# Substitutions in a minibinder against an HxlR-type helix-turn-helix protein

The surface covered by this 67-residue minibinder ran from the target's helices across to its strands and neighbouring loops, with arginines and lysines set among a few aromatic, aliphatic and other polar side chains. The target was an HTH hxlR-type domain-containing protein from Bacillales, and the sequence used may be just one domain of it.

Target sequence: MNRNANEQKPTNESPCQTYRLAIEFIGKRWTGIIIYQLLEGPKRYHELLHTIDGISDRLLSERLKDLELEGLLRKRVIEEAPKKVEYELTPPGYEFIEVIKAIMNWAEKKEEYLKGGK

Starting binder: MKKLTKKIRKKAKELLKEYDQDDLVVELRIDMSDEYAENGYDDLTEEEFMDVVDEVAKKFLKEVEAQ

All structures and binding outcomes here were computed, and none was measured. In each round, a script made one substitution in the best design so far.

## Round 1: D23L

Binder D23, in helix 2, formed a salt bridge with target R44 and a hydrogen bond to the backbone of target V85. With leucine there, the design was predicted to bind far worse. It could no longer be placed reliably on the target, probably because a hydrocarbon side chain can make neither polar interaction.

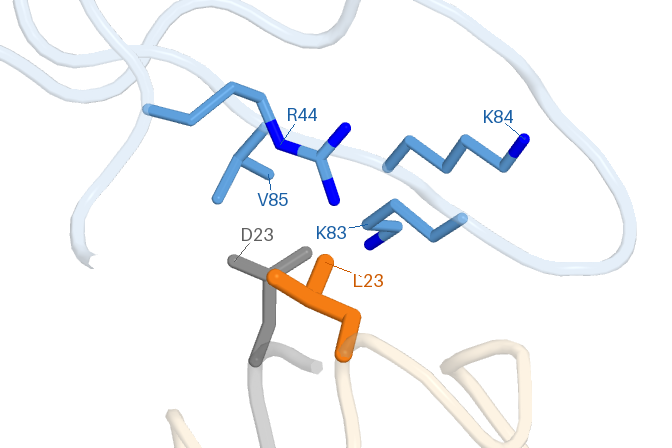
D23L is shown with the old side chain in gray, the new one in orange, and target R44, K83, K84 and V85 in blue. Only one of the repeated predictions is pictured each time, with dashes for its possible hydrogen bonds; the discussion ignores those that don't recur across predictions.

## Round 2: D34N

Further along helix 2, binder D34 paired with the charge of target K65. Changing it to asparagine left the modelled interaction about as strong as before. N34 hydrogen bonded to the same lysine, suggesting that a neutral polar partner was enough. The substitution was not kept.

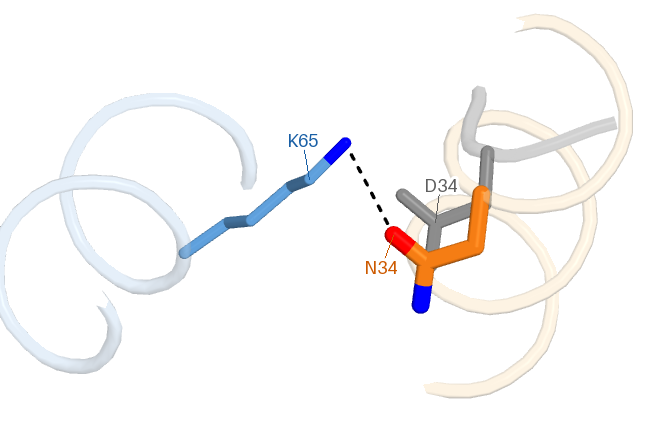
D34N is shown beside target K65.

## Round 3: V26Y

Binder V26, in helix 2, rested against target Y45 and S61. The tyrosine variant was expected to be a weaker binder. Its position on the target was uncertain, so no new contacts could be trusted, but the ring may have been too large for a space that suited valine.

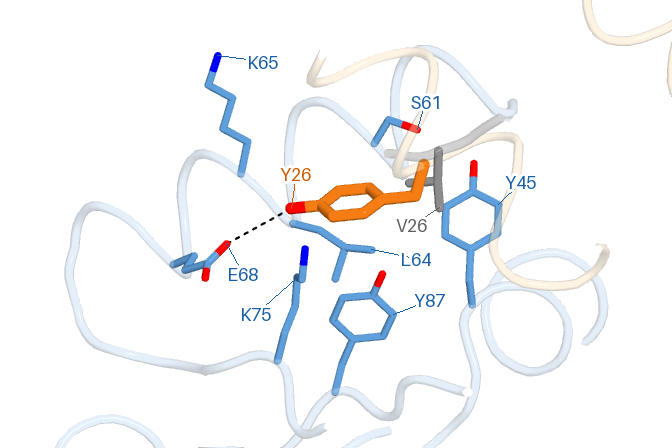
V26Y is shown among target Y45, S61, L64, K65, E68, K75 and Y87.

## Round 4: D20L

In the loop before helix 2, binder D20 made a salt bridge with target R44, touched target P82 and K84, and shared a backbone hydrogen bond with target K83. Leucine brought a large predicted loss. No dependable binding arrangement emerged, perhaps because the charge pair had helped hold the two backbones together.

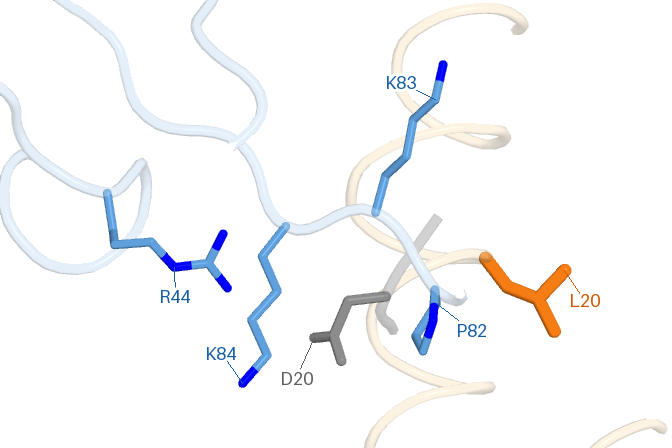
D20L is laid onto the earlier design's pose, near target R44, P82, K83 and K84.

## Round 5: R29F

Binder R29, in helix 2, lay against target R58 and S61 and hydrogen bonded to the serine, with its positive charge close to that of R58. With phenylalanine, the modelled interaction got much stronger.

F29 contacted target D57, R58 and S61. Binder D23, V25 and I30 gained contacts with target V85, D57 and K65, respectively, while binder D20 lost touch with target P82 and binder D54 lost its salt bridge to target R58. The ring probably relieved charge repulsion while still covering this part of the helix. R29F was carried forward as the best design so far.

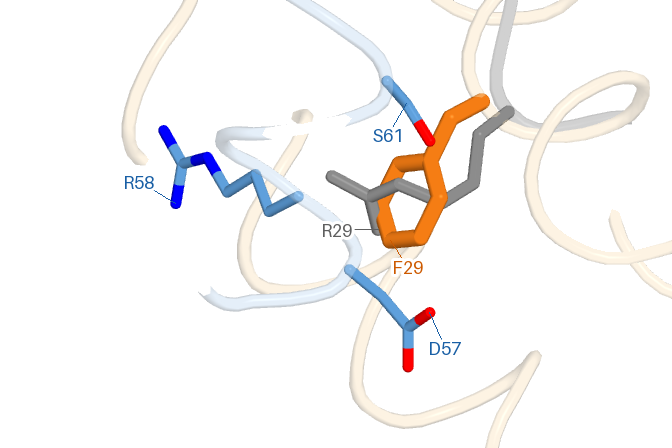
R29F is shown with target D57, R58 and S61.

## Round 6: E47Y

Binder E47, in helix 3, hydrogen bonded through its backbone to target R58. Tyrosine made essentially no difference to predicted binding and was not adopted. Y47 kept that bond, which needs no particular side chain, and its added contact with R58 apparently contributed little.

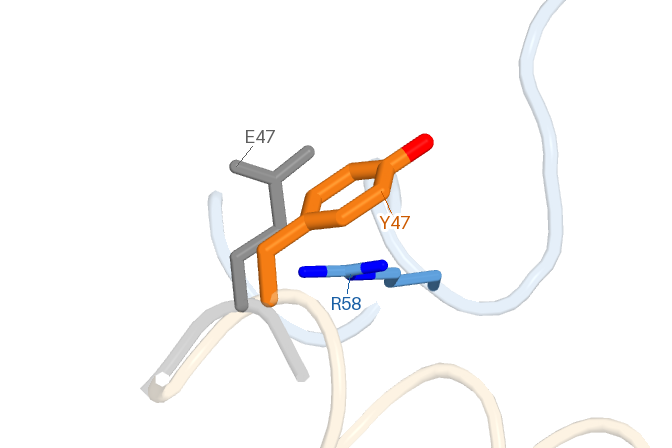
E47Y is shown next to target R58.

## Round 7: A12G

Binder A12 sat in helix 1 and had no consistent contact with the target. The glycine variant was predicted to bind better. G12 had no such contact either, so the interface did not explain the result, and glycine usually makes helices less stable. A12G joined R29F in the best design so far.

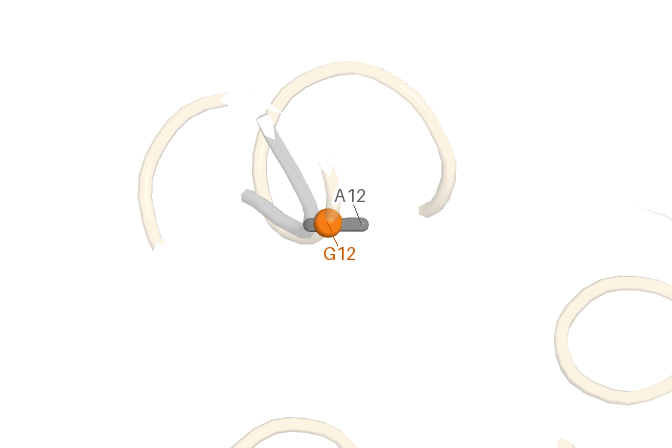
A12G is shown with no target residue close enough to be drawn.

## Round 8: V25T

In the best design so far, binder V25 of helix 2 touched target Y45 and D57. Threonine produced a predicted loss. T25 retained only the contact with D57. Threonine is shaped like valine but has a hydroxyl in place of a methyl, which likely made it a poorer partner for the tyrosine ring.

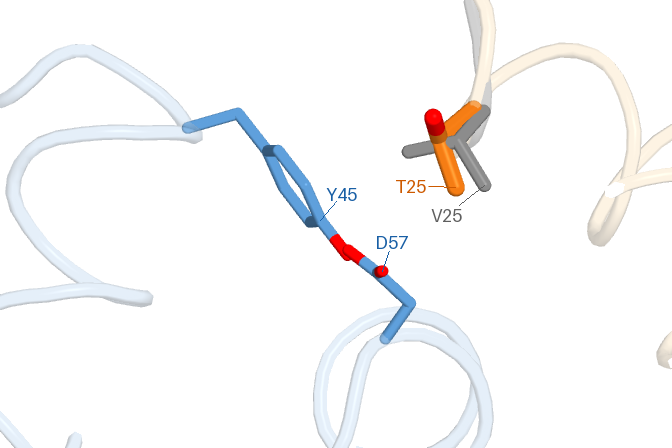
V25T is shown with target Y45 and D57.

## Round 9: S33M

Binder S33, in helix 2, hydrogen bonded to target K65. When it became methionine, the modelled interaction got much weaker. The binder had no well-defined placement, possibly because a long, nonpolar side chain both gave up the bond and crowded the site.

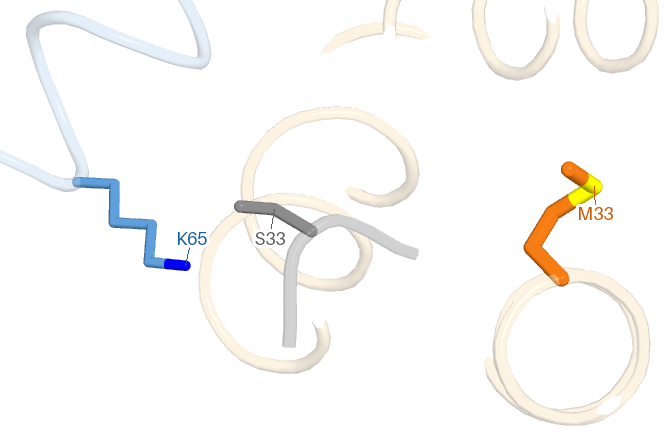
S33M is laid onto the earlier design's pose, beside target K65.

## Round 10: M50S

Binder M50, in helix 3, only grazed target R58. The design with serine was expected to be a far weaker binder. Yet S50 contacted R58, and binder D22 gained a backbone hydrogen bond to target H46. These contacts did not account for the outcome, though methionine may have supported the binder's own fold.

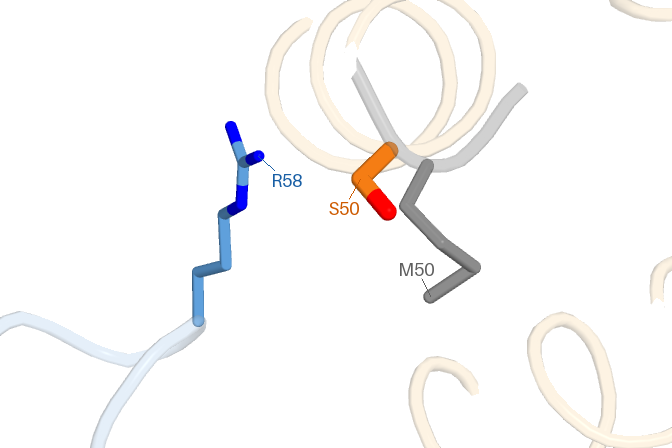
M50S is shown near target R58.

## Round 11: E27D

Binder E27 reached from helix 2 to form a salt bridge with target K75. Shortening it to aspartate caused a large predicted loss.

The bridge survived, but binder D20 and D22 lost theirs to target R44, and binder Y19 lost contact with target V85. Binder D23 now touched target K84, while binder E47 formed a salt bridge with target R58 and binder M50 leaned against that arginine. Reaching K75 with a shorter side chain may have shifted the binder at the expense of the R44 site.

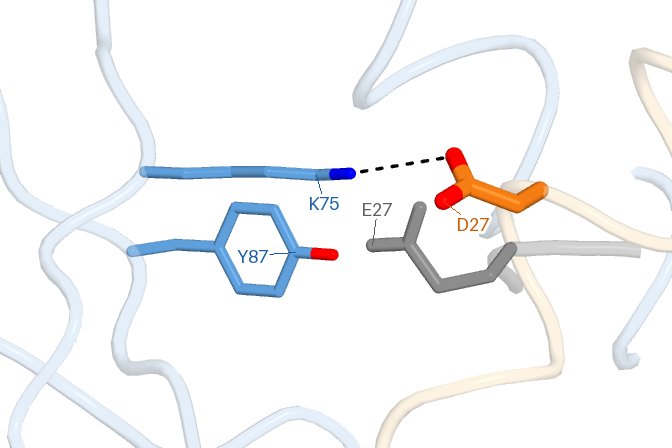
E27D is shown with target K75 and Y87.

## Round 12: D22N

Binder D22, early in helix 2, formed a salt bridge with target R44 in the best design so far. The asparagine variant was predicted to bind worse. N22 lay against target H46 instead. Since the two side chains are similar in size, the missing charge was the likely cause.

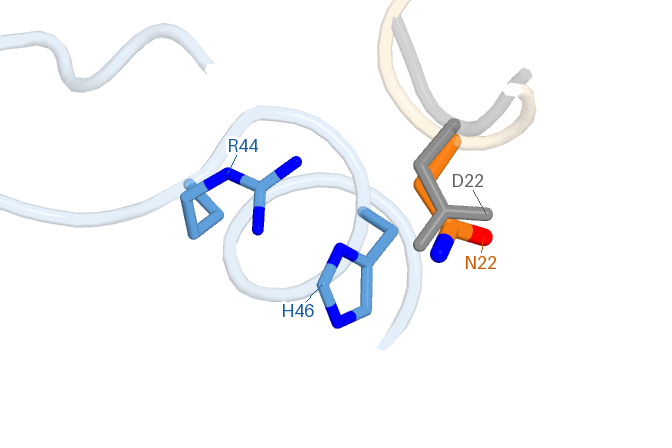
D22N is shown with target R44 and H46.

## Round 13: F29W

Binder F29 covered target D57, R58 and S61 from helix 2. Enlarging it to tryptophan made the modelled interaction much weaker. W29 touched target R58, S61 and E62 but no longer D57. Binder D54 regained its salt bridge to target R58, and binder V25 parted from target Y45. The bigger ring probably disturbed the neighbouring fit.

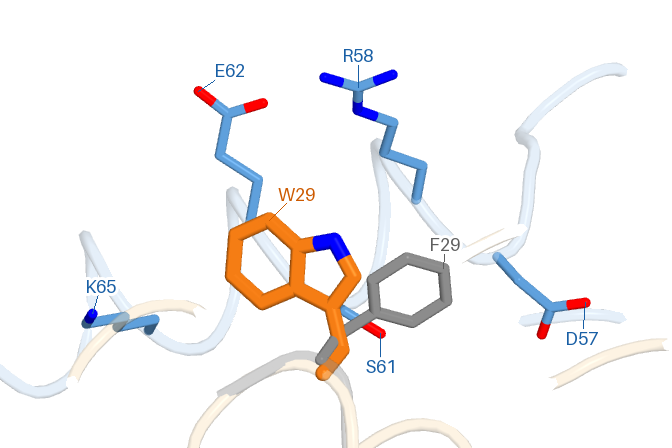
F29W is shown among target D57, R58, S61, E62 and K65.

## Round 14: D20Y

Binder loop residue D20 still paired with target R44, bonded backbone to backbone with target K83, and touched target K84. With tyrosine, the design was predicted to bind far worse. As with leucine, the complex could not be modelled with confidence, which suggested a need for a small acidic residue here.

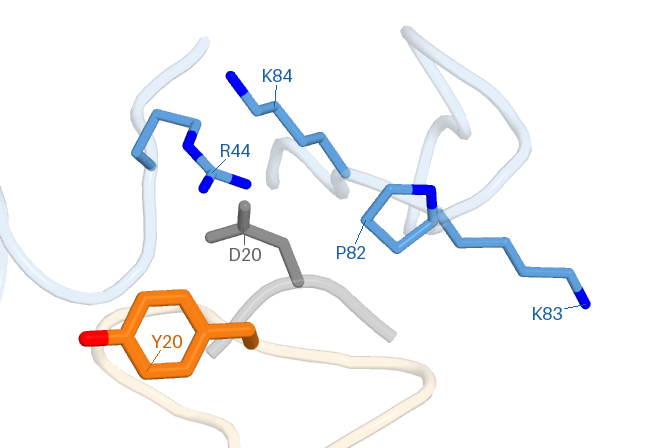
D20Y is laid onto the earlier design's pose, near target R44, P82, K83 and K84.

## Round 15: M50R

Arginine replaced binder M50, the helix 3 residue that lightly brushed target R58. A large predicted loss followed. R50 contacted R58 and made a salt bridge with target E62, and binder D22 gained a backbone hydrogen bond to target H46. As with serine, the added contacts apparently could not replace whatever methionine supplied.

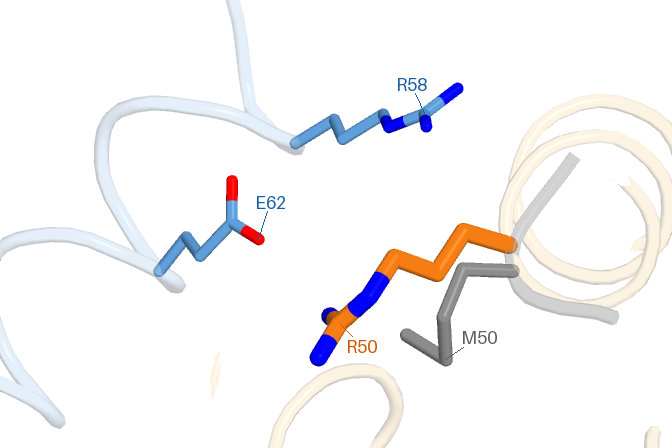
M50R is shown with target R58 and E62.

## Round 16: D22Y

Binder D22, the helix 2 charge partner of target R44, was changed to tyrosine. This variant was expected to be a much weaker binder. Y22 made only glancing contact with target R44, Y45 and H46. Binder D20 and D23 picked up contacts with target P82 and K84, respectively, but binder S33 lost its hydrogen bond to target K65. Extra bulk may have compounded the loss of charge.

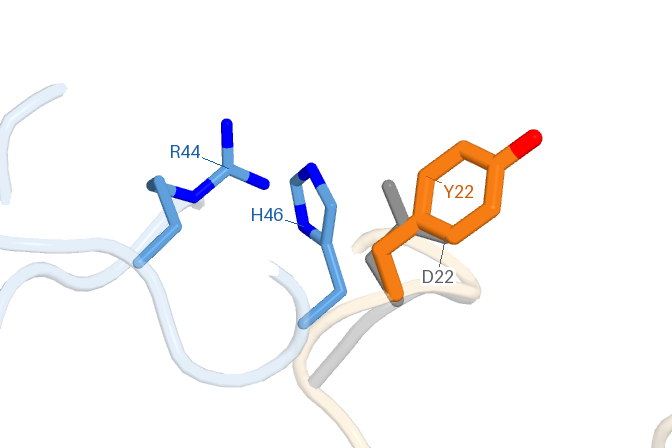
D22Y is shown beside target R44 and H46.

## Round 17: D22M

Methionine was also tried in place of binder D22 and its salt bridge to target R44. The modelled interaction got weaker. M22 settled against target H46, and binder D20 gained contact with target P82. A flexible chain may have fitted more easily than tyrosine, but it could not supply the charge.

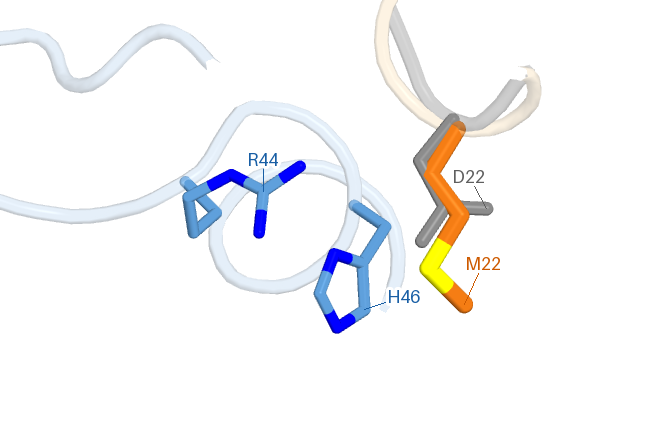
D22M is shown near target R44 and H46.

## Round 18: I30D

Binder I30, in helix 2, lay against target K65. Aspartate left predicted binding roughly unchanged and was not retained. D30 formed salt bridges with target K65 and K75 but sat near the like charge of target E68. The links from binder D22 to target R44 and from binder S33 to target K65 also disappeared, so gains and costs plausibly cancelled.

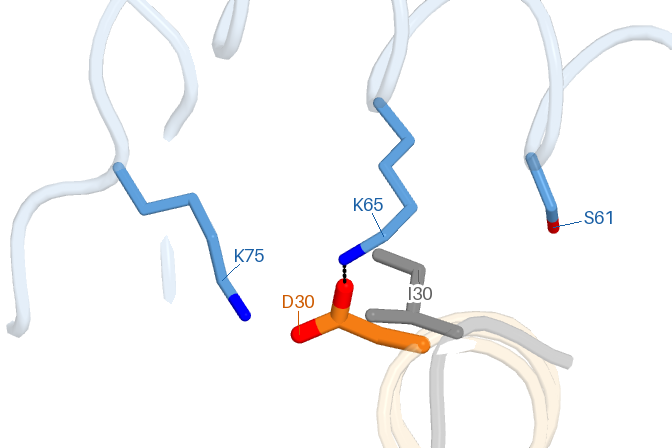
I30D is shown with target S61, K65 and K75.

## Round 19: M50D

Binder M50, with its faint contact from helix 3 to target R58, became aspartate. The design was predicted to bind far worse. D50 touched R58 without forming a salt bridge. Neutral, positive and negative replacements had fared alike, hinting that methionine's hydrophobic character mattered to the binder's structure.

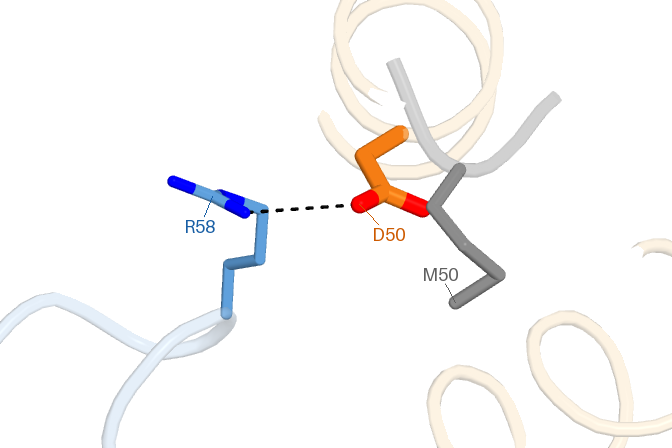
M50D is shown beside target R58.

## The design with A12G and R29F

The best design overall carried A12G and R29F. It was predicted to bind far better than the starting binder, and its interface was modelled with confidence.

Final binder: MKKLTKKIRKKGKELLKEYDQDDLVVELFIDMSDEYAENGYDDLTEEEFMDVVDEVAKKFLKEVEAQ

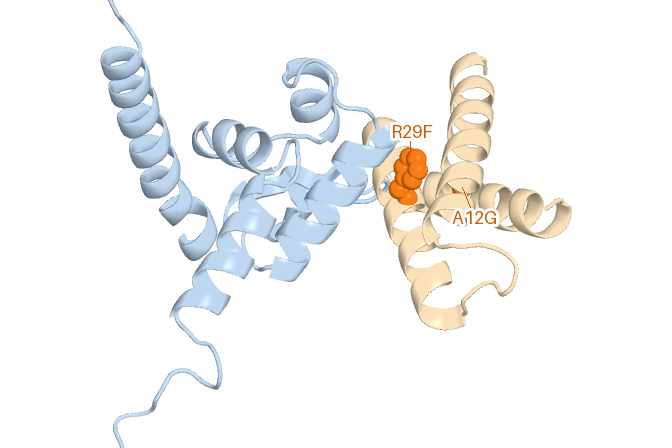
The whole final complex is shown with the target in pale blue, the binder in pale orange, and the A12G and R29F positions as orange spheres.

## What this target wants from a binder

The predictions favored acidic side chains facing the target's basic ones: binder D20, D22 and D23 around target R44, and binder E27, with its full glutamate reach, at target K75. Beside them, binder E18, Y19 and D20 lay along the target loop around K83. Target K65 was more tolerant, accepting asparagine at binder position 34 or aspartate at 30 with little predicted change, although serine was strongly preferred to methionine at 33.

Against target Y45, D57, R58 and S61, the models favored nonpolar residues of the appropriate size: valines at binder positions 25 and 26, and phenylalanine at 29. They also preferred methionine at 50 and glycine at 12, for reasons the target contacts did not reveal.

On these predictions, the things to avoid in the binder were a positive charge at 29 beside target R58, removing the acids around target R44, shortening E27, putting polar residues at 25 or 50, and oversized side chains at 26, 29 or 33.